Biochemist: Which surface of the target does the binder cover?

Structural biologist: The target is a DUF4160 domain-containing protein from Bacteroidota. The modelled site spans a hydrophobic strand near its N-terminus, the adjoining loop, and a helical face that mixes nonpolar and charged side chains. All structures and outcomes here are computed, with no measurements behind them.

Biochemist: The target sequence is: MPTLFIIFGLRFYFYADEHLPIHIHIENGDGRAKINIDPIKTVYNKGIKPQDIKKAIRIIETYQDEIIEKWNEFHGE

The starting binder, a nanobody, is: QLQLVESGGGLVQAGGSMRLSCAASRNTAEMIVGWHRQAPGKQRELVAKILWILLKYADSVKGRFTISRDNTKNTVYLQMNSLKVEDTAVYYCAAFDMNEERYYWGQGTQVTVSS

The predicted pose of the binder on its target:
Amino acid sequence: MPTLFIIFGLRFYFYADEHLPIHIHIENGDGRAKINIDPIKTVYNKGIKPQDIKKAIRIIETYQDEIIEKWNEFHGE
Amino acid sequence: QLQLVESGGGLVQAGGSMRLSCAASRNTAEMIVGWHRQAPGKQRELVAKILWILLKYADSVKGRFTISRDNTKNTVYLQMNSLKVEDTAVYYCAAFDMNEERYYWGQGTQVTVSS
């Protein structure tokens, strides 16, 4: 699955066959999580530390529009 | 500490092309890197920014400008095509470190588009 970016040791990526609502997957050495984008909300967190989830949320807030645009490119065709 | 060095600015005729380069003194792969510009009497505005495959362009430059990155050279480029007189400005390279929540800025390079 394409990696959108890696920041703070967190990999942010999409699955190829996902559905609405728009969401992003993140992973690091501690675990993985799924976060909805509109609105931004953690769906589940399996092992990612609370401080890393907070960083992930801030990153997603910063790039919300760009993430939505990429979602539409990957899943809207 | 991060140093950004712009190059490639100058004088160009309307309809022409120009490529700006921004060389970084260290790896910026985890930073938002982009170009801003400030025309005389106007506020500084975002032109384009890049983080990995995520790109954003100002509406005024879409379809004419392309931002790209060469991570092997720690360099970000702005290819400017179909230049217009209203593109005349000082262009600044900027990198935003989300961990420090801090911008780093280059000195700027003048782009002048003549009719």

Numbering runs sequentially along each chain, without an antibody scheme. Round one pairs L54E in CDR2 with N99Q in CDR3. Should I expect binding to stay intact or change?

Structural biologist: The starting design has no reliable pose, so the old contacts are unknown. Expect a change for the worse. The variant cannot be placed reliably either, leaving the cause open.

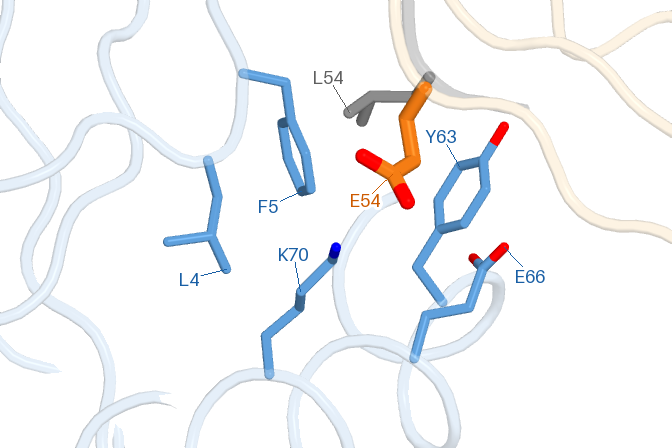
L54E, with the old binder laid onto the new pose, shows the old side chain in gray, the new in orange, and target residues including Phe5, Tyr63 and Glu66 in blue. The close-ups each come from a single predicted structure, whose polar contacts are dashed; the text counts only contacts that most of the models share.

Biochemist: What does E101M, in CDR3, do to affinity?

Structural biologist: Glu101's contacts are likewise unknown. The replacement raises predicted affinity and enters the baseline, our best design so far. A credible pose emerges, although Met101 only grazes target Arg58, which hardly explains the gain.

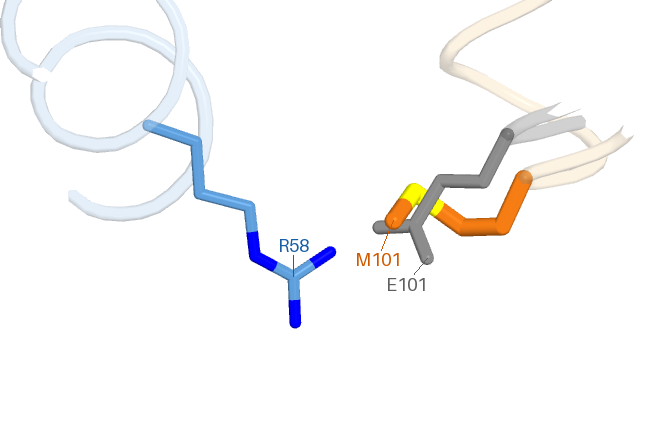
E101M beside target Arg58.

Biochemist: If we introduce E30W in CDR1, should the binder improve?

Structural biologist: Glu30 rests against target Ile7 and hydrogen-bonds to the backbone of target Phe8. No, expect a decline. The pose becomes uncertain, perhaps because a bulky indole suits this loop less than a slender hydrogen-bond acceptor.

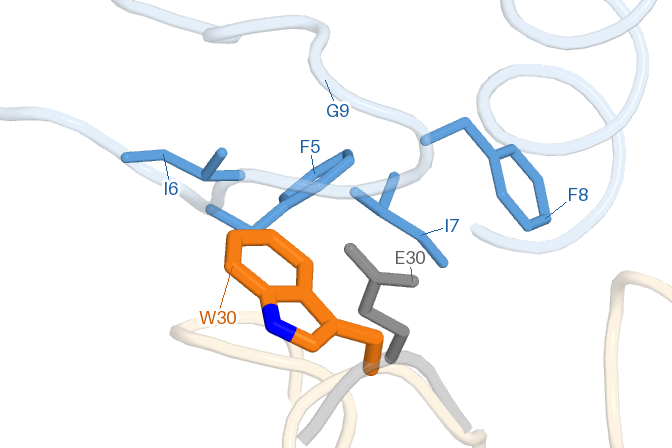
E30W, laid onto the earlier design's pose, near target Ile7 and Phe8.

Biochemist: True or false: E30R, replacing that same loop-binding glutamate, strengthens binding.

Structural biologist: False; predicted binding weakens. Again no dependable pose forms. Arginine is longer and reverses the charge, so it probably cannot reproduce glutamate's fit.

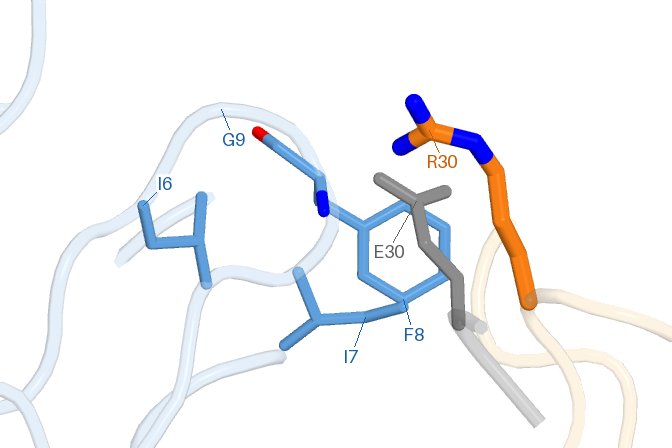
E30R near target Ile7, Phe8 and Gly9.

Biochemist: Which way does affinity move with L54M?

Structural biologist: In the baseline, Leu54 lies against target Phe5, Tyr63 and Ile67. Predicted affinity moves downward, and the binder's placement becomes unclear. Both residues are hydrophobic, so leucine's branched shape may matter between strand and helix.

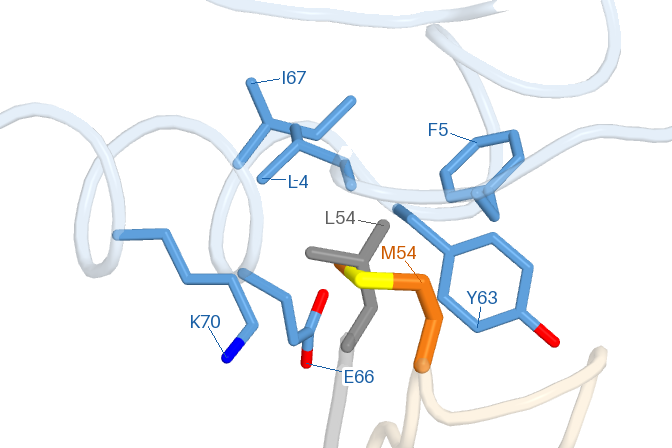
L54M among target Phe5, Tyr63 and Ile67.

Biochemist: Is W52R in CDR2, together with M98L in CDR3, likely to gain or lose affinity?

Structural biologist: Trp52 contacts target Phe5 and Ile6, hydrogen-bonding to the latter's backbone, while Met98 touches target Phe8 and Ile59. A large gain is predicted, and both replacements join the baseline.

Arg52 keeps the backbone bond and lies along target Phe5 and Ile7. Leu98 keeps methionine's partners and adds target Arg58. Binder Ile32 and Lys56 now reach target Thr62 and Tyr63 respectively, while binder Ile53 leaves target Lys70. The nanobody may sit better against the helical face, but neither replacement can take sole credit.

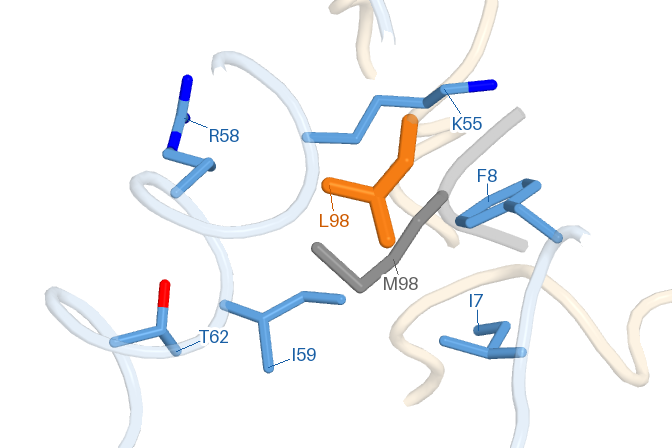
M98L near target Phe8, Arg58 and Ile59.

Biochemist: Should I expect I53N, in CDR2, to leave binding intact or change it?

Structural biologist: Ile53 leans on target Phe5. Expect a change for the better, so this is carried forward. Asn53 hydrogen-bonds to the backbone of target Leu4. The backbone of binder Ile50 also bonds to target Tyr63, and binder Leu54 reaches target Lys70. Even a hydrophobic strand has polar backbone groups, which a small amide probably serves better than isoleucine.

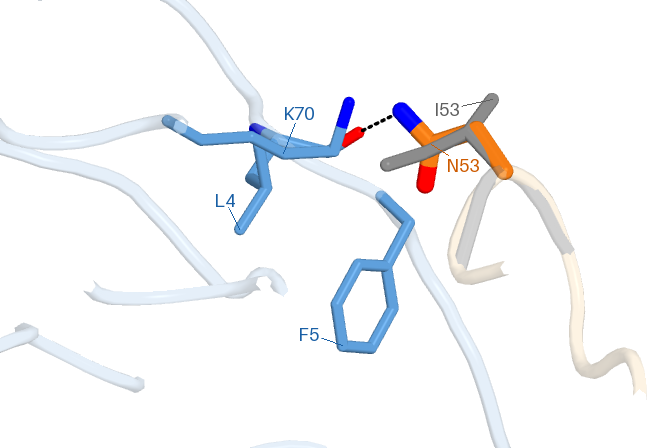
I53N near target Leu4, Phe5 and Lys70.

Biochemist: What does K56R, also in CDR2, do to affinity?

Structural biologist: Lys56 lies against target Tyr63 and Glu66, forming a salt bridge with the glutamate. The replacement reduces predicted affinity. Arg56 retains those interactions and adds a hydrogen bond to the backbone of target Thr62, so the contacts do not explain the decline.

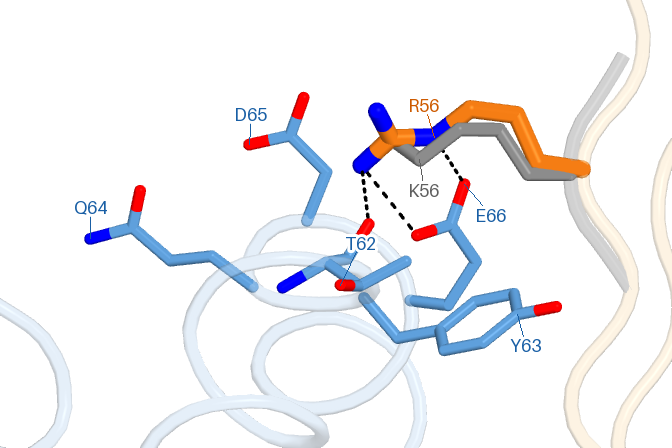
K56R beside target Thr62, Tyr63 and Glu66.

Biochemist: If we introduce K49M and L54Q together in CDR2, should the binder improve?

Structural biologist: Lys49 touches target Thr62 and Tyr63, and Leu54 touches target Phe5, Tyr63 and Lys70. No, expect a steep decline.

Met49 only brushes lysine's partners. Gln54 adds hydrogen bonds with target Leu4 and Tyr63 but loses Lys70, and binder Tyr103 bonds to target Arg58. Meanwhile, binder Glu30 loses its contact with target Ile7 and its loop hydrogen bond, and binder Ile32 leaves target Tyr63. The new bonds apparently cannot offset the lost packing, though either replacement could be responsible.

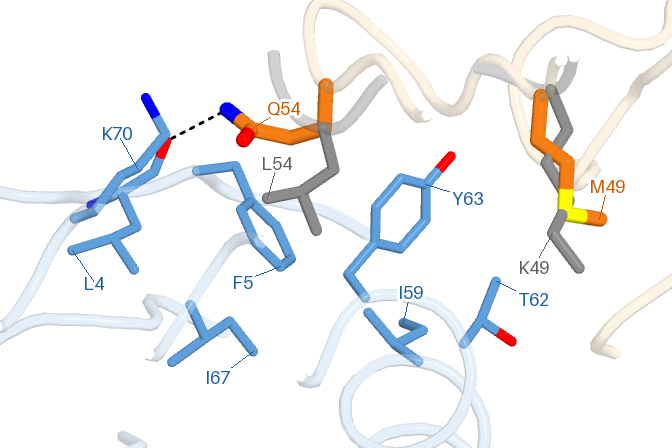
L54Q and K49M near target Phe5, Thr62 and Tyr63.

Biochemist: True or false: A29R, in CDR1, strengthens binding.

Structural biologist: Ala29 has no persistent target contact. False; predicted binding is essentially unchanged, and the baseline stays. Arg29 skims target Ile7, suggesting a peripheral position. Binder Glu30 loses its loop hydrogen bond here too, so that bond alone probably does not explain glutamate's value.

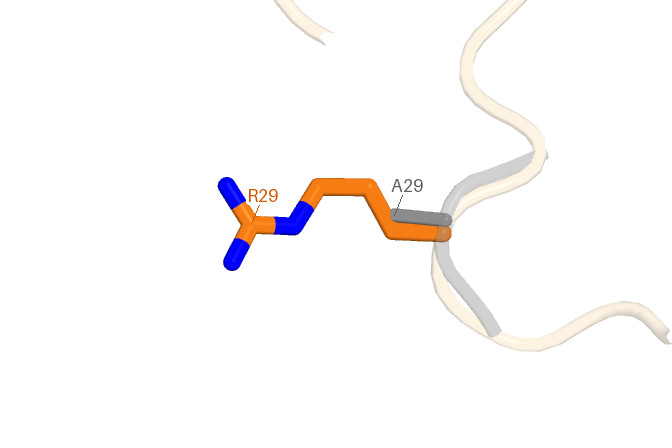
A29R, with no target residue close enough to draw.

Biochemist: Which way does affinity move when L51I accompanies K56R in CDR2?

Structural biologist: Leu51 nestles among target Ile7, Ile59 and Tyr63, with its backbone bonded to that tyrosine, and Lys56 meets target Tyr63 and Glu66. Predicted affinity moves sharply downward, and no reliable pose remains. K56R alone costs less, suggesting that isoleucine's branching next to the backbone adds a penalty, at least in this pairing.

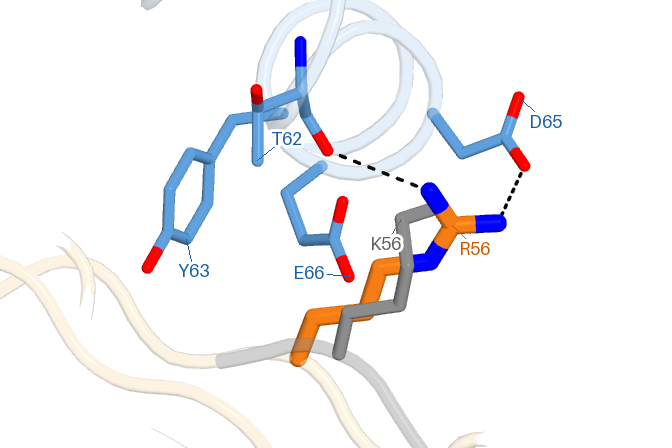
K56R near target Tyr63, Asp65 and Glu66.

Biochemist: Is L54M likely to gain or lose affinity on the present baseline?

Structural biologist: Leu54 now sits against target Phe5, Tyr63 and Lys70. It is predicted to lose affinity again. Met54 keeps those partners, adds target Glu66 and bonds through its backbone to Tyr63. However, binder Lys49 loses its helix contacts and binder Glu30 its hydrogen bond. Accommodating methionine may shift the rest of the interface.

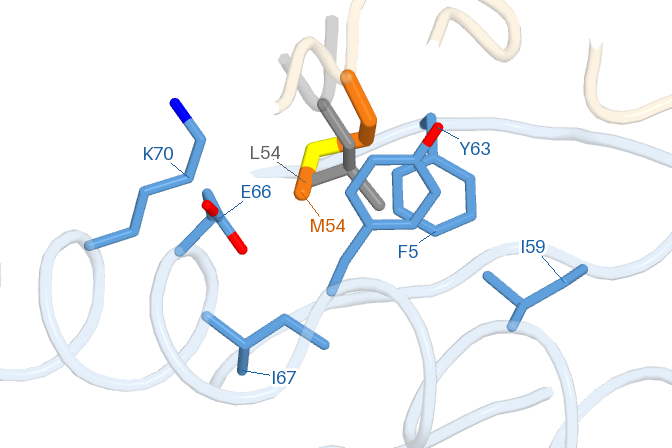
L54M among target Phe5, Tyr63, Glu66 and Lys70.

Biochemist: This round combines F96Q and Y103W in CDR3. Should binding stay intact or change?

Structural biologist: Phe96 rests on target Arg58, which Tyr103 only brushes. Expect a large change for the worse. Neither new residue holds a target contact. Binder Lys49 also loses target Thr62, binder Ile50 its bond to target Tyr63, and binder Leu98 target Lys55. Packing around the arginine may steady the wider interface, but the replacements' effects cannot be separated.

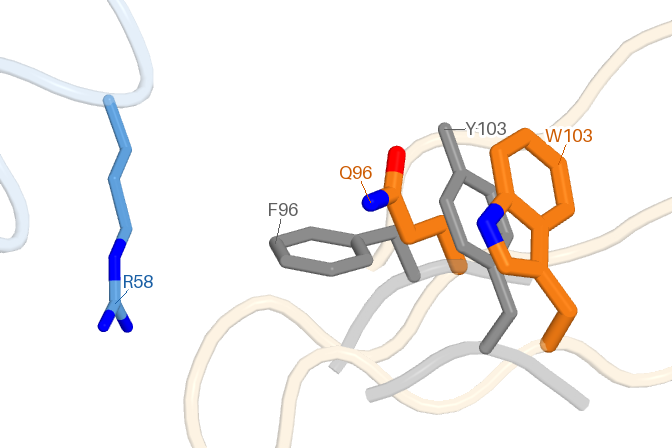
F96Q and Y103W near target Arg58.

Biochemist: What does L54T do to affinity?

Structural biologist: Leu54 spans target Phe5, Tyr63 and Lys70. Threonine greatly reduces predicted affinity and leaves the pose unresolved. It is shorter and more polar, and probably cannot fill the space beside those aromatic rings.

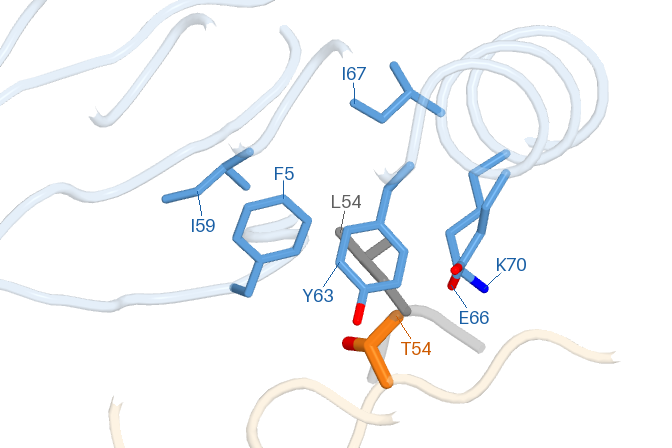
L54T near target Phe5, Tyr63 and Lys70.

Biochemist: If we introduce E30F, should the binder improve?

Structural biologist: Glu30 now touches target Ile7 and Phe8 and bonds to the latter's backbone. No, expect a large decline. Phe30 keeps only the packing against Phe8. Binder Leu54 gains interactions with target Ile7 and Tyr63, and binder Lys56 a salt bridge with target Asp65, but binder Ile32 and Lys49 lose helix contacts. As with tryptophan, a ring seems a poor substitute for glutamate's shape and polarity.

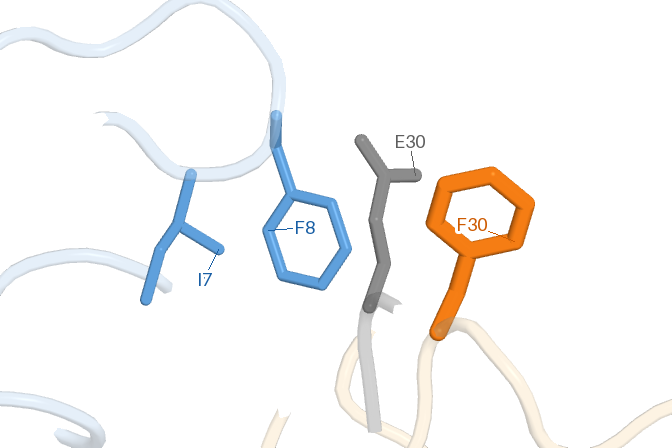
E30F beside target Ile7 and Phe8.

Biochemist: True or false: Y103M strengthens binding.

Structural biologist: Tyr103 makes only glancing contact with target Arg58. False; predicted binding holds about level, and the baseline stays. Met103 has no lasting target contact, while binder Asn99 picks up target Phe8. The tyrosine probably contributes little directly.

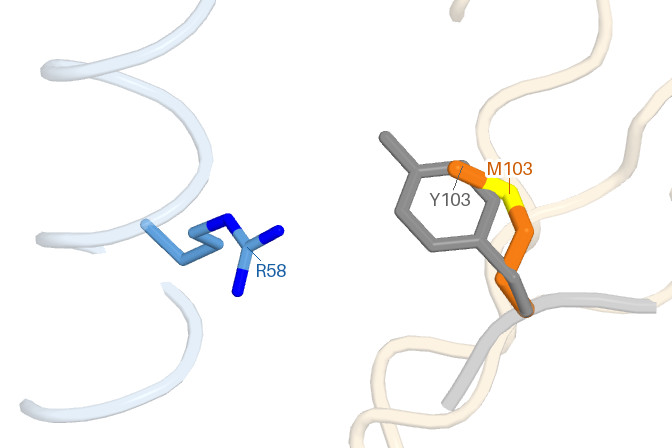
Y103M near target Arg58.

Biochemist: Which way does affinity move with R52G and F96L together?

Structural biologist: Arg52 lies along target Phe5 and Ile7 and bonds to the backbone of target Ile6, while Phe96 meets target Arg58. Predicted affinity moves far downward. Leu96 still reaches Arg58, but Gly52 makes no stable contact. Binder Glu30 and Ile50 lose their hydrogen bonds, and binder Lys49 leaves target Tyr63. Losing arginine's grip on the strand is a plausible cause, though F96L may contribute.

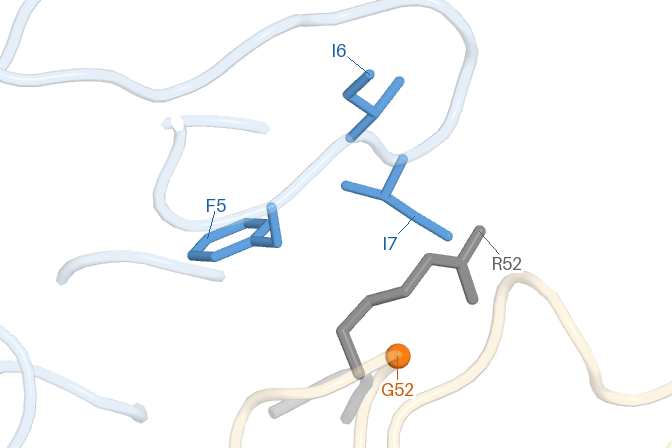
R52G beside target Phe5, Ile6 and Ile7.

Biochemist: Which design comes out best overall?

Structural biologist: The one carrying W52R, I53N, M98L and E101M. Its predicted binding is far better than the starting design's, and its interface is modelled with confidence.

Its sequence is: QLQLVESGGGLVQAGGSMRLSCAASRNTAEMIVGWHRQAPGKQRELVAKILRNLLKYADSVKGRFTISRDNTKNTVYLQMNSLKVEDTAVYYCAAFDLNEMRYYWGQGTQVTVSS

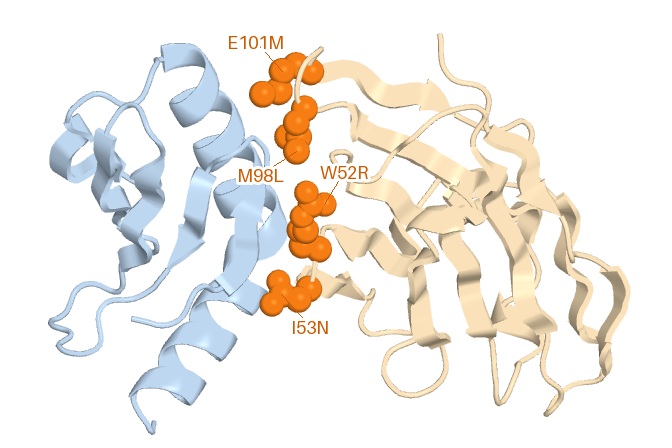
The final complex, with the target pale blue, the binder pale orange, and side chains that differ from the start as orange spheres.

Biochemist: So what does this target want from a binder?

Structural biologist: Along the target's strand and loop, the predictions favor polar side chains that reach its backbone: binder Glu30, Arg52 and Asn53. Between strand and helix, they favor leucines at binder positions 51 and 54, against target Tyr63. Binder Ile32, Lys49, Lys56 and the Ile50 backbone also surround that tyrosine, with Lys56 pairing with target Glu66. In CDR3, the favored design sets hydrophobic Phe96, Leu98 and Met101 against target Arg58, while binder Asn99 bonds to target Lys55.

The predictions disfavor aromatics or arginine at binder position 30, methionine or threonine at 54, and arginine at 56. The warnings against binder Met49, Ile51, Gly52, Glu54, Gln54 and replacing Phe96 come only from paired replacements. Binder positions 29 and 103 show some tolerance. Above all, the predictions favor keeping strand, loop and helix engaged together, since an added local contact can come with losses elsewhere.